Q: The target is CD209 antigen-like protein E from Acropora, possibly a single domain of it, and the binder is a nanobody. What are the two sequences?

A: Residues are numbered sequentially along each chain, not by an antibody scheme.
Target: MTGETSSKVEDAQEKCKTMSATLPIIKSESENSFILDMMSNQKSWVWLGMERKQSKMVWFDDAPAEPSNGALHSAWKADEPSNTGNENCAYLSFHDKAWNDNKCNYGNNPSPYVLCQREHKRNGSSEIAGSEEAESCCRWLPH
Starting nanobody: DVQLQASGGGSVQAGGSLRLSCVASQNIDDDWFGGWYRQVPGSQRERVALIFRSIIVYAGSVEGRFTISRDNAKNSIYLQMNNLKPEDSAVYYCRAVLDNEYWGQGTQVTVSS

Co-folded model of the target and the binder:
């Protein structure tokens, strides 16, 4: 989970897809808070699995991602998403504890972290944290 | 409106074990994010262990020694602490989040060398 970053949402999503996963799709405050706490040592941005379609943010599973198009849960920073410029992607900011739209090819410093979400439970239903951590470059939420 | 009651702290010698419990005043299930945190006076509260659905995360300093678990039938989150060290001494707080976040009142753990 920790230590992988990307300046491009496309590359981050491709990495998640190689693990049969996707960038995070957040549907509740418990999910949002869990990611923030998981990333509390990194204290940085995390790419989210949403993009702007027809001027509205939509999660990669096609669910609405902002209140204006029907989302039931939202953690957008005040006045976001702004629908200005070419900010067609979004990240979760540790500092703001909130989502913000951004360019999908955001250069640098620091680049947002790549976190991948997969719903399929690991075979064996193990809670052995060490073995799962050793096998993953990115952690999943929710599992 | 949800209340969390933390308990199980105490004094032990280094190498000893304690089990902390956090009981919620209403039903909690796998959709709740649960966690244990600790704080030494004058320092920031630090993450110790998190549990959300099937995912568990530990602070590196406690991995292999502490185990977080949840019992939904008892509305409880636990922290089993083995091989305790003096640096584990702190007030331990439990946290639960669904739509809002809730904190327990804390339970003191003191480990003597």

Q: Where does the nanobody sit, and how is a change in binding judged?

A: It sits on a target helix running from Glu29 to Asn41, beside a loop from Arg139 to His143. The surface is mixed: Phe34, Met38, Leu141 and Pro142 are greasy, while Glu31 and Asp37 carry negative charge. In the starting model, the binder's Phe33, Leu50, Phe52, Ile55 and Val57 cover the target's Phe34, Arg53 pairs with its Glu31, and Arg95 pairs with its Asp37. All of this is computed: a structure prediction model supplies the poses and scores the interface, and nothing is measured in a lab.

Q: Take the first mutant, Asp31→Glu + Phe33→Val. The backbone of Asp31 hydrogen-bonds to the target's Ser30, and Phe33 packs against the target's Ser30, Ser33, Phe34 and Asp37. Can this pair be regarded as beneficial for engagement of the target?

A: Yes, it is predicted to be beneficial, and both swaps carry forward into a new incumbent. Glu31 keeps the backbone bond, while Val33 touches only the target's Ser30 and Phe34. Elsewhere, Arg53 now also packs on the target's Glu31. Val33 makes fewer contacts than Phe33 did, so the contacts don't explain the gain, and the two swaps can't be credited separately.

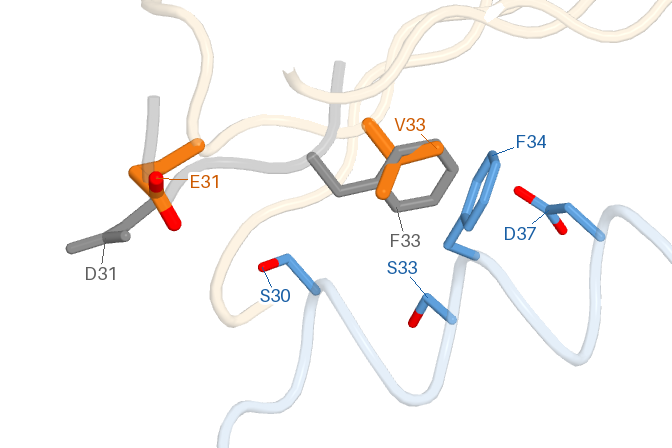
Asp31→Glu and Phe33→Val, with the old side chains in gray, the new ones in orange and the target's Ser30, Ser33, Phe34 and Asp37 in blue. Only one of the repeated predictions is pictured each time, with dashes for its possible hydrogen bonds; the discussion ignores those that don't recur across predictions.

Q: Next, Phe52→Gln + Ile55→Val. Phe52 lies on the target's Ser30, Glu31, Phe34 and Leu141, and Ile55 on its Phe34, Trp140, Leu141 and Pro142. Rank the mutant against the incumbent: which binds more strongly?

A: The incumbent is predicted to bind more strongly, so it stays. Gln52 hydrogen-bonds to the target's Ser30 but packs only on Phe34, and Val55 also keeps only Phe34. The pose shifts as well. The likely reason is lost greasy contact, though the result belongs to the pair.

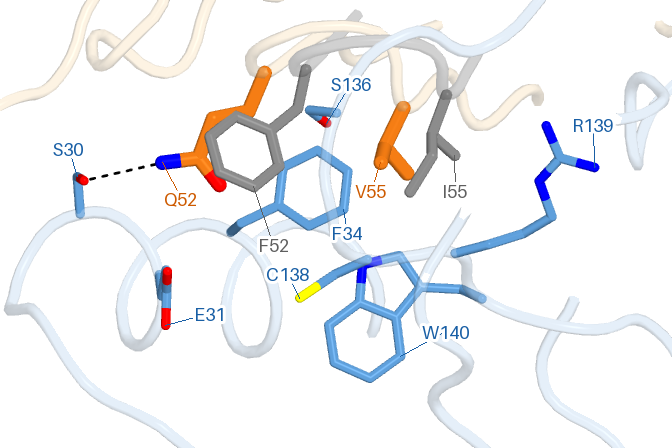
Phe52→Gln and Ile55→Val near the target's Ser30, Glu31, Phe34 and Trp140.

Q: Now Ile55→Gln alone. Ile55 has the same four neighbours: the target's Phe34, Trp140, Leu141 and Pro142. Will it let the binder engage the target more strongly?

A: Yes, more strongly, by prediction, and Gln55 joins the incumbent. Its side chain still packs on the target's Phe34 and Pro142, and it hydrogen-bonds to the backbone of Trp140. The pose shifts, and Arg95 picks up a hydrogen bond to the target's Ser33. A polar side chain that can satisfy the exposed loop backbone while keeping some packing probably suits this edge.

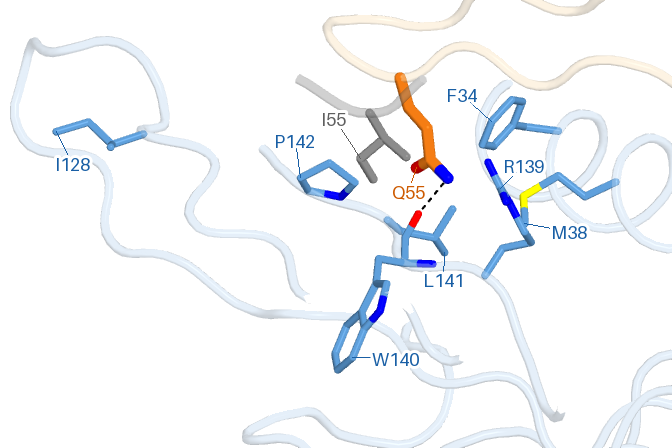
Ile55→Gln beside the target's Phe34, Trp140, Leu141 and Pro142.

Q: What about Val97→Asn? Val97 packs on the target's Ser33. Is binding to the target diminished in this mutant?

A: Yes, diminished, according to the model, and the incumbent stands. Asn97 finds no lasting partner on the target, and the pose shifts. Arg95 loses its hydrogen bond to the target's Ser33, and Leu98 loses its backbone-to-backbone bond with Ser30. Asparagine's polar side chain seems a poor stand-in for valine's greasy one here.

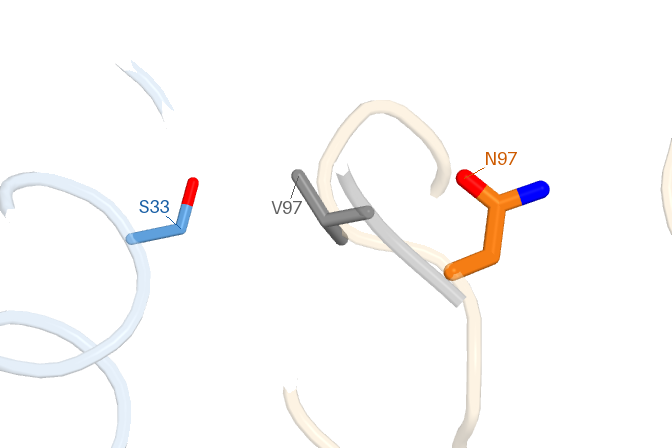
Val97→Asn near the target's Ser33.

Q: Then Glu31→Met + Leu98→Ile. Both residues bond to the target's Ser30 through their backbones, and Leu98 meets backbone there. Would the pair hurt how this binder sticks to the target?

A: Yes, it's predicted to hurt, and by a large margin; neither swap is kept. Met31 keeps its backbone bond, but Ile98 merely grazes the target's Glu29 and Ser30. Arg53 stops packing on the target's Glu31, and Arg95 loses Ser33. The missing bond at position 98 is a plausible cause, but removing the negative charge at 31 could matter too, and nothing here separates them.

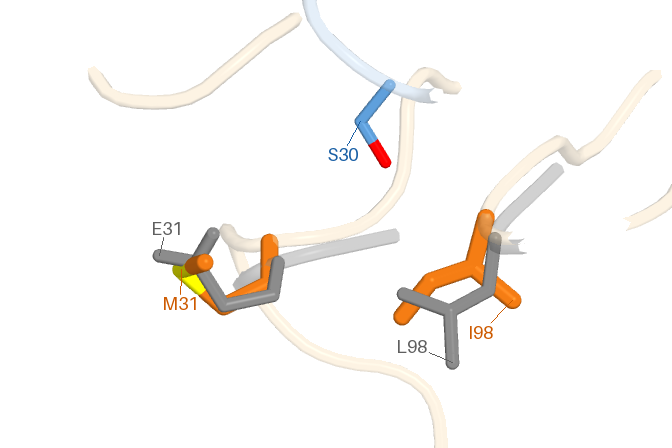
Glu31→Met and Leu98→Ile around the target's Ser30.

Q: Consider Val97→Ile + Asp99→Pro. Val97 packs on the target's Ser33, while Asp99 makes only marginal contact with its Glu29. Can this pair be regarded as beneficial?

A: No, it is detrimental, and the predicted drop is large. The incumbent is unchanged. Ile97 still packs on the target's Ser33, and Pro99 gains packing on Glu29. But the pose shifts, and three bonds go: Tyr37 to the target's Asp37, Arg95 to Ser33, and Leu98 to Ser30. Proline restricts the backbone, which may disturb this loop, though the pair can't be split.

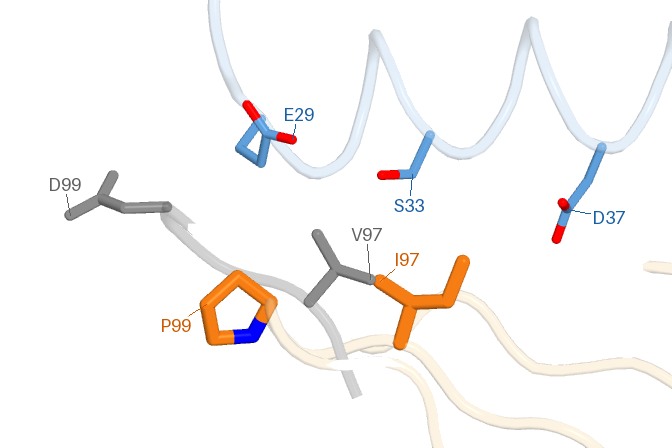
Val97→Ile and Asp99→Pro with the target's Glu29, Ser33 and Asp37.

Q: Position 97 again, with Val97→Ser on its own. The valine's contact is still the target's Ser33. Which ranks higher, this mutant or the incumbent?

A: The incumbent comes out ahead in the prediction and is retained. Ser97 swaps the packing for a hydrogen bond to the target's Ser33. That looks like a fair trade on paper, but the smaller, polar side chain gives up greasy surface, and the new bond apparently doesn't make up for it.

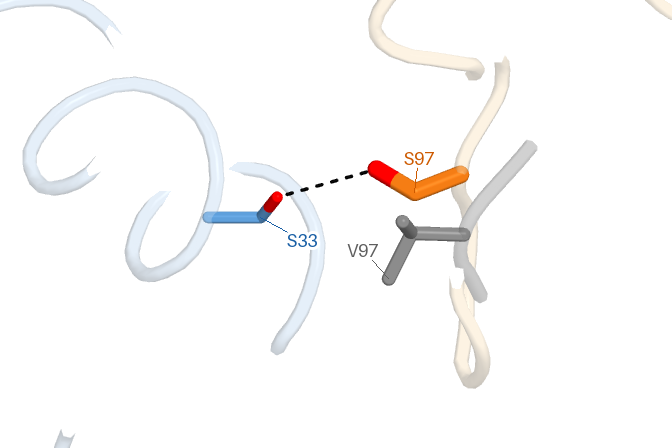
Val97→Ser facing the target's Ser33.

Q: How about Trp32→Gly? Trp32 has no lasting contact with the target. Will losing it let the binder engage more strongly?

A: No, less strongly, the model suggests, so Trp32 remains. Gly32 brushes the target's Ser30, but Leu98 loses its backbone bond with that same residue. Since Trp32 hardly meets the target, its value is probably indirect: glycine is small and flexible, and may leave the neighbouring loops less well supported.

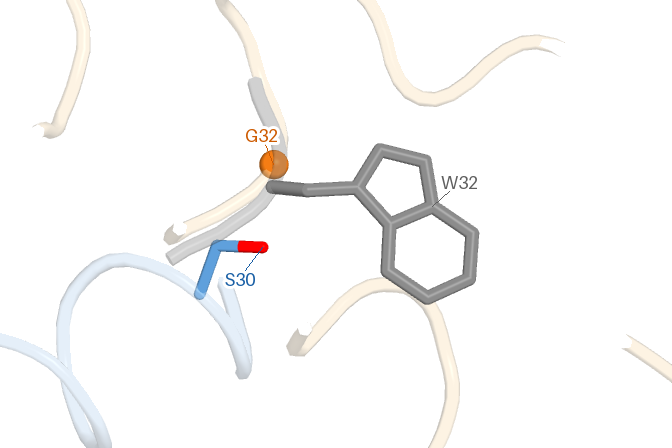
Trp32→Gly near the target's Ser30.

Q: Next, Phe52→Trp. In the incumbent, Phe52 packs on the target's Ser30, Glu31 and Phe34. Is binding diminished in this mutant?

A: Yes, it is predicted to be diminished, and Phe52 stays. Trp52 packs on the same three residues and even adds a hydrogen bond to the target's Ser30. However, the pose shifts, and Arg53 loses both its packing and its salt bridge with the target's Glu31, while Arg95 loses its bond to Ser33. The larger ring system may not fit without displacing these partners.

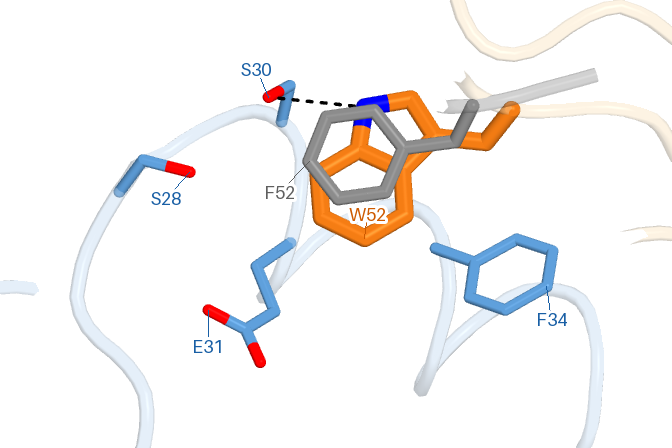
Phe52→Trp with the target's Ser28, Ser30, Glu31 and Phe34.

Q: And a smaller greasy residue there, Phe52→Leu? The phenylalanine's contacts are the same three. Would it hurt how the binder sticks?

A: Yes, it's expected to hurt badly, and the incumbent holds. Leu52 touches the same three target residues, yet the pose shifts. Gln55 trades its bond to the backbone of the target's Trp140 for a different one to that residue, and Arg95 loses Ser33. Leucine is greasy but lacks an aromatic ring, so greasiness alone seems insufficient at 52.

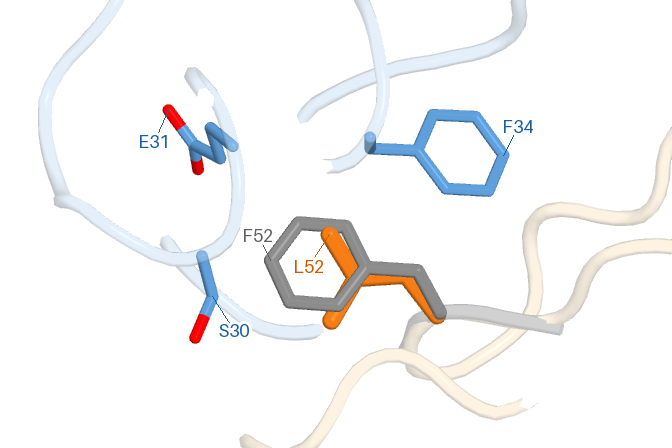
Phe52→Leu near the target's Ser30, Glu31 and Phe34, with the old binder laid onto the new pose.

Q: Smaller still is Phe52→Val, replacing the same contacts with the target's Ser30, Glu31 and Phe34. Can it be regarded as beneficial?

A: No, it is detrimental, again with a large predicted loss, and it is dropped. The model can't settle on a reliable placement for this mutant, so there are no new contacts to interpret. The result is at least consistent with valine being too small to replace the aromatic ring.

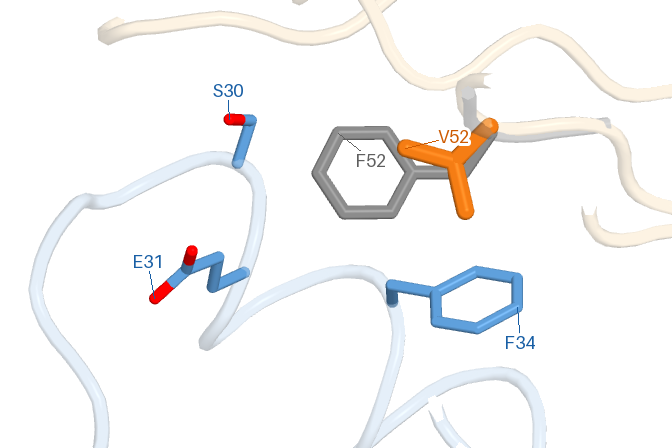
Phe52→Val by the target's Ser30, Glu31 and Phe34, with the mutant laid onto the earlier design's pose.

Q: Take Leu50→Ile + Arg53→Lys. Leu50 packs on the target's Phe34, Asp37 and Met38; Arg53 packs on its Glu31 and forms a salt bridge with it. How does the mutant rank against the incumbent?

A: The incumbent is predicted to be far stronger, and it stays. Ile50 loses the target's Met38, and Lys53 has no lasting contact at all. The pose shifts, and Leu98 loses its backbone bond to Ser30. Lysine keeps the positive charge, so charge alone evidently doesn't secure the salt bridge in this pose; how much Ile50 contributes is unknown.

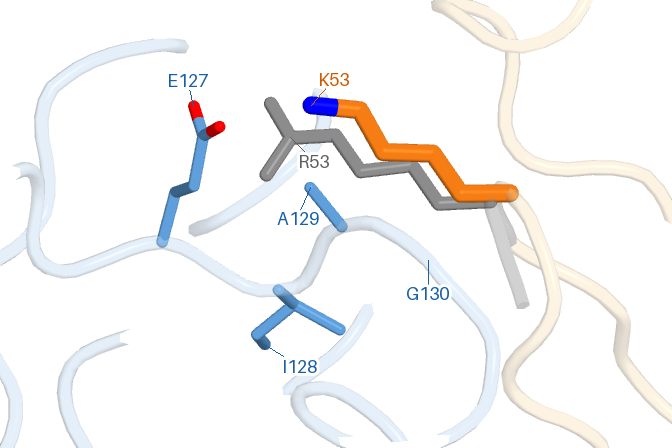
Arg53→Lys with the target's Glu127, Ile128, Ala129 and Gly130, the old binder laid onto the new pose.

Q: Now Val33→Gln. Val33 packs on the target's Ser30 and Phe34. Will the swap let the binder engage more strongly?

A: No, less strongly, as modelled, so Val33 is retained. Gln33 actually gathers more contacts: hydrogen bonds to the target's Ser33, Asp37 and the backbone of Phe34, plus packing on Ser33 and Phe34. A likely reason is that burying a polar side chain costs water contacts, which the new bonds may not repay.

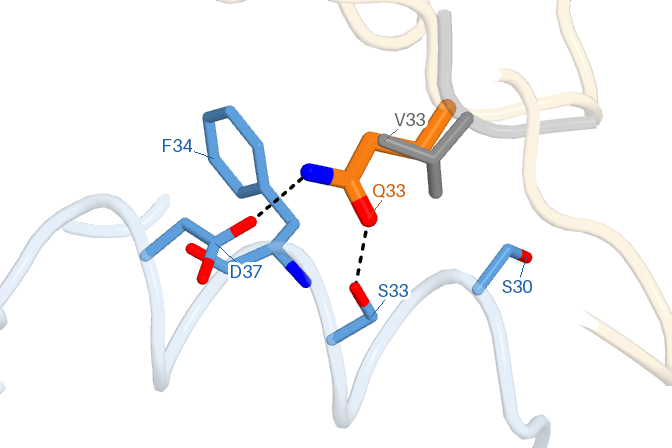
Val33→Gln among the target's Ser30, Ser33, Phe34 and Asp37.

Q: Back to 52 with Phe52→Tyr, which keeps an aromatic ring. The old contacts are the target's Ser30, Glu31 and Phe34. Is binding diminished?

A: Yes, the prediction is diminished binding, and the incumbent remains. Tyr52 packs on the same three residues, but the pose shifts. Gln55 loses its bond to the backbone of the target's Trp140, and Arg95 its bond to Ser33. The added hydroxyl is polar and takes up room, which may be enough to unsettle a snug, greasy spot.

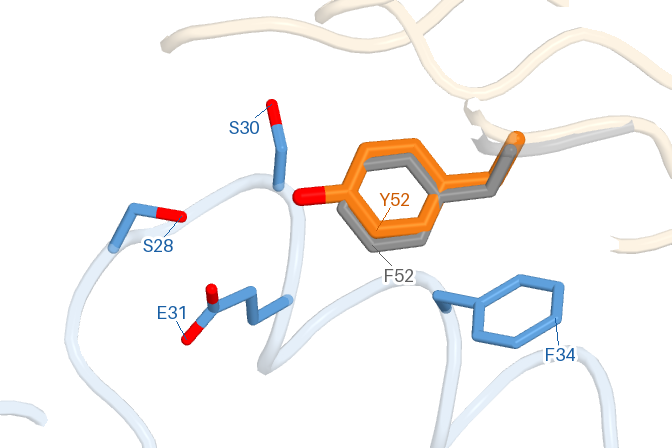
Phe52→Tyr with the target's Ser28, Ser30, Glu31 and Phe34.

Q: Then Ser54→Asp + Ile56→Leu. Ser54 only skims the target's Pro142 and His143, and Ile56 makes a backbone hydrogen bond to its Arg139. Would this pair hurt binding?

A: No, there is likely no real effect, and the incumbent is left as it was. Asp54 lightly touches the target's Arg139, and Leu56 has no lasting contact, so the bond from position 56 is gone. Leu98 gains a further backbone bond to the target's Ser30, which may offset that loss.

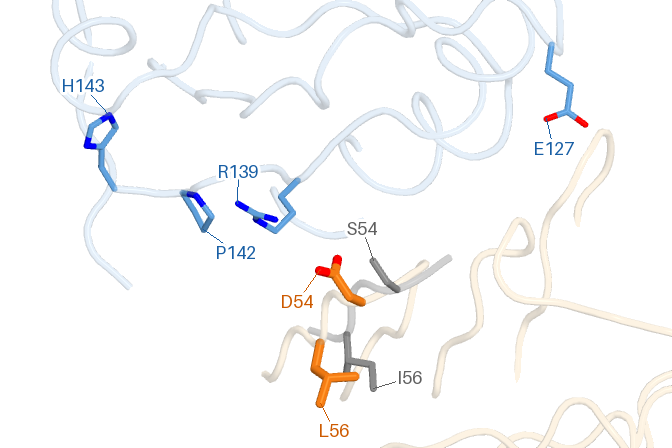
Ser54→Asp and Ile56→Leu near the target's Arg139, Pro142 and His143.

Q: Next, Glu31→Asp + Gln55→Leu. Glu31 bonds to the target's Ser30 through its backbone. Gln55 packs on the target's Phe34 and Pro142 and bonds to the backbone of Trp140. Can the pair be regarded as beneficial?

A: No, it is predicted to be detrimental, and neither swap is adopted. Asp31 keeps the same backbone bond. Leu55 packs on the target's Phe34 and Leu141 but cannot hydrogen-bond through its side chain, so the link to Trp140 disappears. That loss is the likelier reason, though the pair leaves some doubt about position 31.

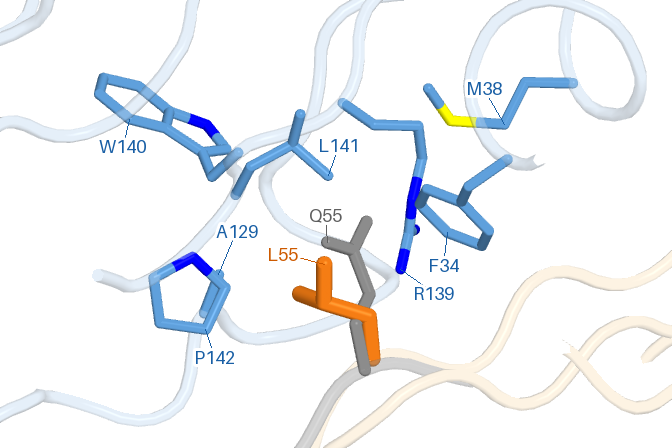
Gln55→Leu near the target's Phe34, Trp140, Leu141 and Pro142.

Q: Which design is best overall?

A: The one carrying Asp31→Glu, Phe33→Val and Ile55→Gln. It is predicted to bind far more strongly than the start, with a confidently modelled interface, though whether it truly binds is unknown.
Best design: DVQLQASGGGSVQAGGSLRLSCVASQNIDDEWVGGWYRQVPGSQRERVALIFRSQIVYAGSVEGRFTISRDNAKNSIYLQMNNLKPEDSAVYYCRAVLDNEYWGQGTQVTVSS

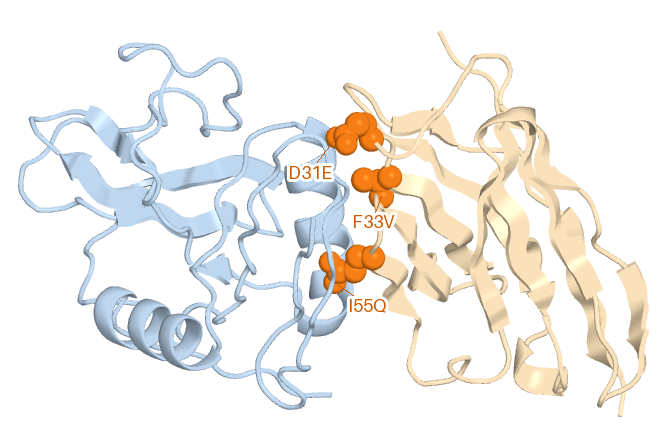
The whole final complex, with the target in pale blue, the binder in pale orange and the side chains that differ from the start as orange spheres.

Q: So what does this target want from a binder?

A: The predictions favor an aromatic, greasy residue at 52 against the target's Ser30, Glu31 and Phe34. Phenylalanine beats tryptophan, tyrosine, leucine and valine there, and glutamine also fails, though only alongside another swap. At 33 they favor compact, greasy valine over glutamine; its edge over phenylalanine comes from a paired change. At 97, valine does better than serine or asparagine, while isoleucine was only seen beside a proline.

At 55, on the loop edge, they favor glutamine, which can pack and also bond to the backbone of the target's Trp140. Arginine at 53 and 95 answers the negative charges of the target's Glu31 and Asp37; lysine at 53 looks poor, but only in a pair, and 95 is never varied. Leu98 is worth keeping for its backbone bond to the target's Ser30, and Trp32 for support.

What to avoid is polar replacements at 33 and 97, any resizing of Phe52, and proline at 99, the last with the doubt of a paired test. New hydrogen bonds are no guarantee either: several mutants gain one and are still predicted to bind less well.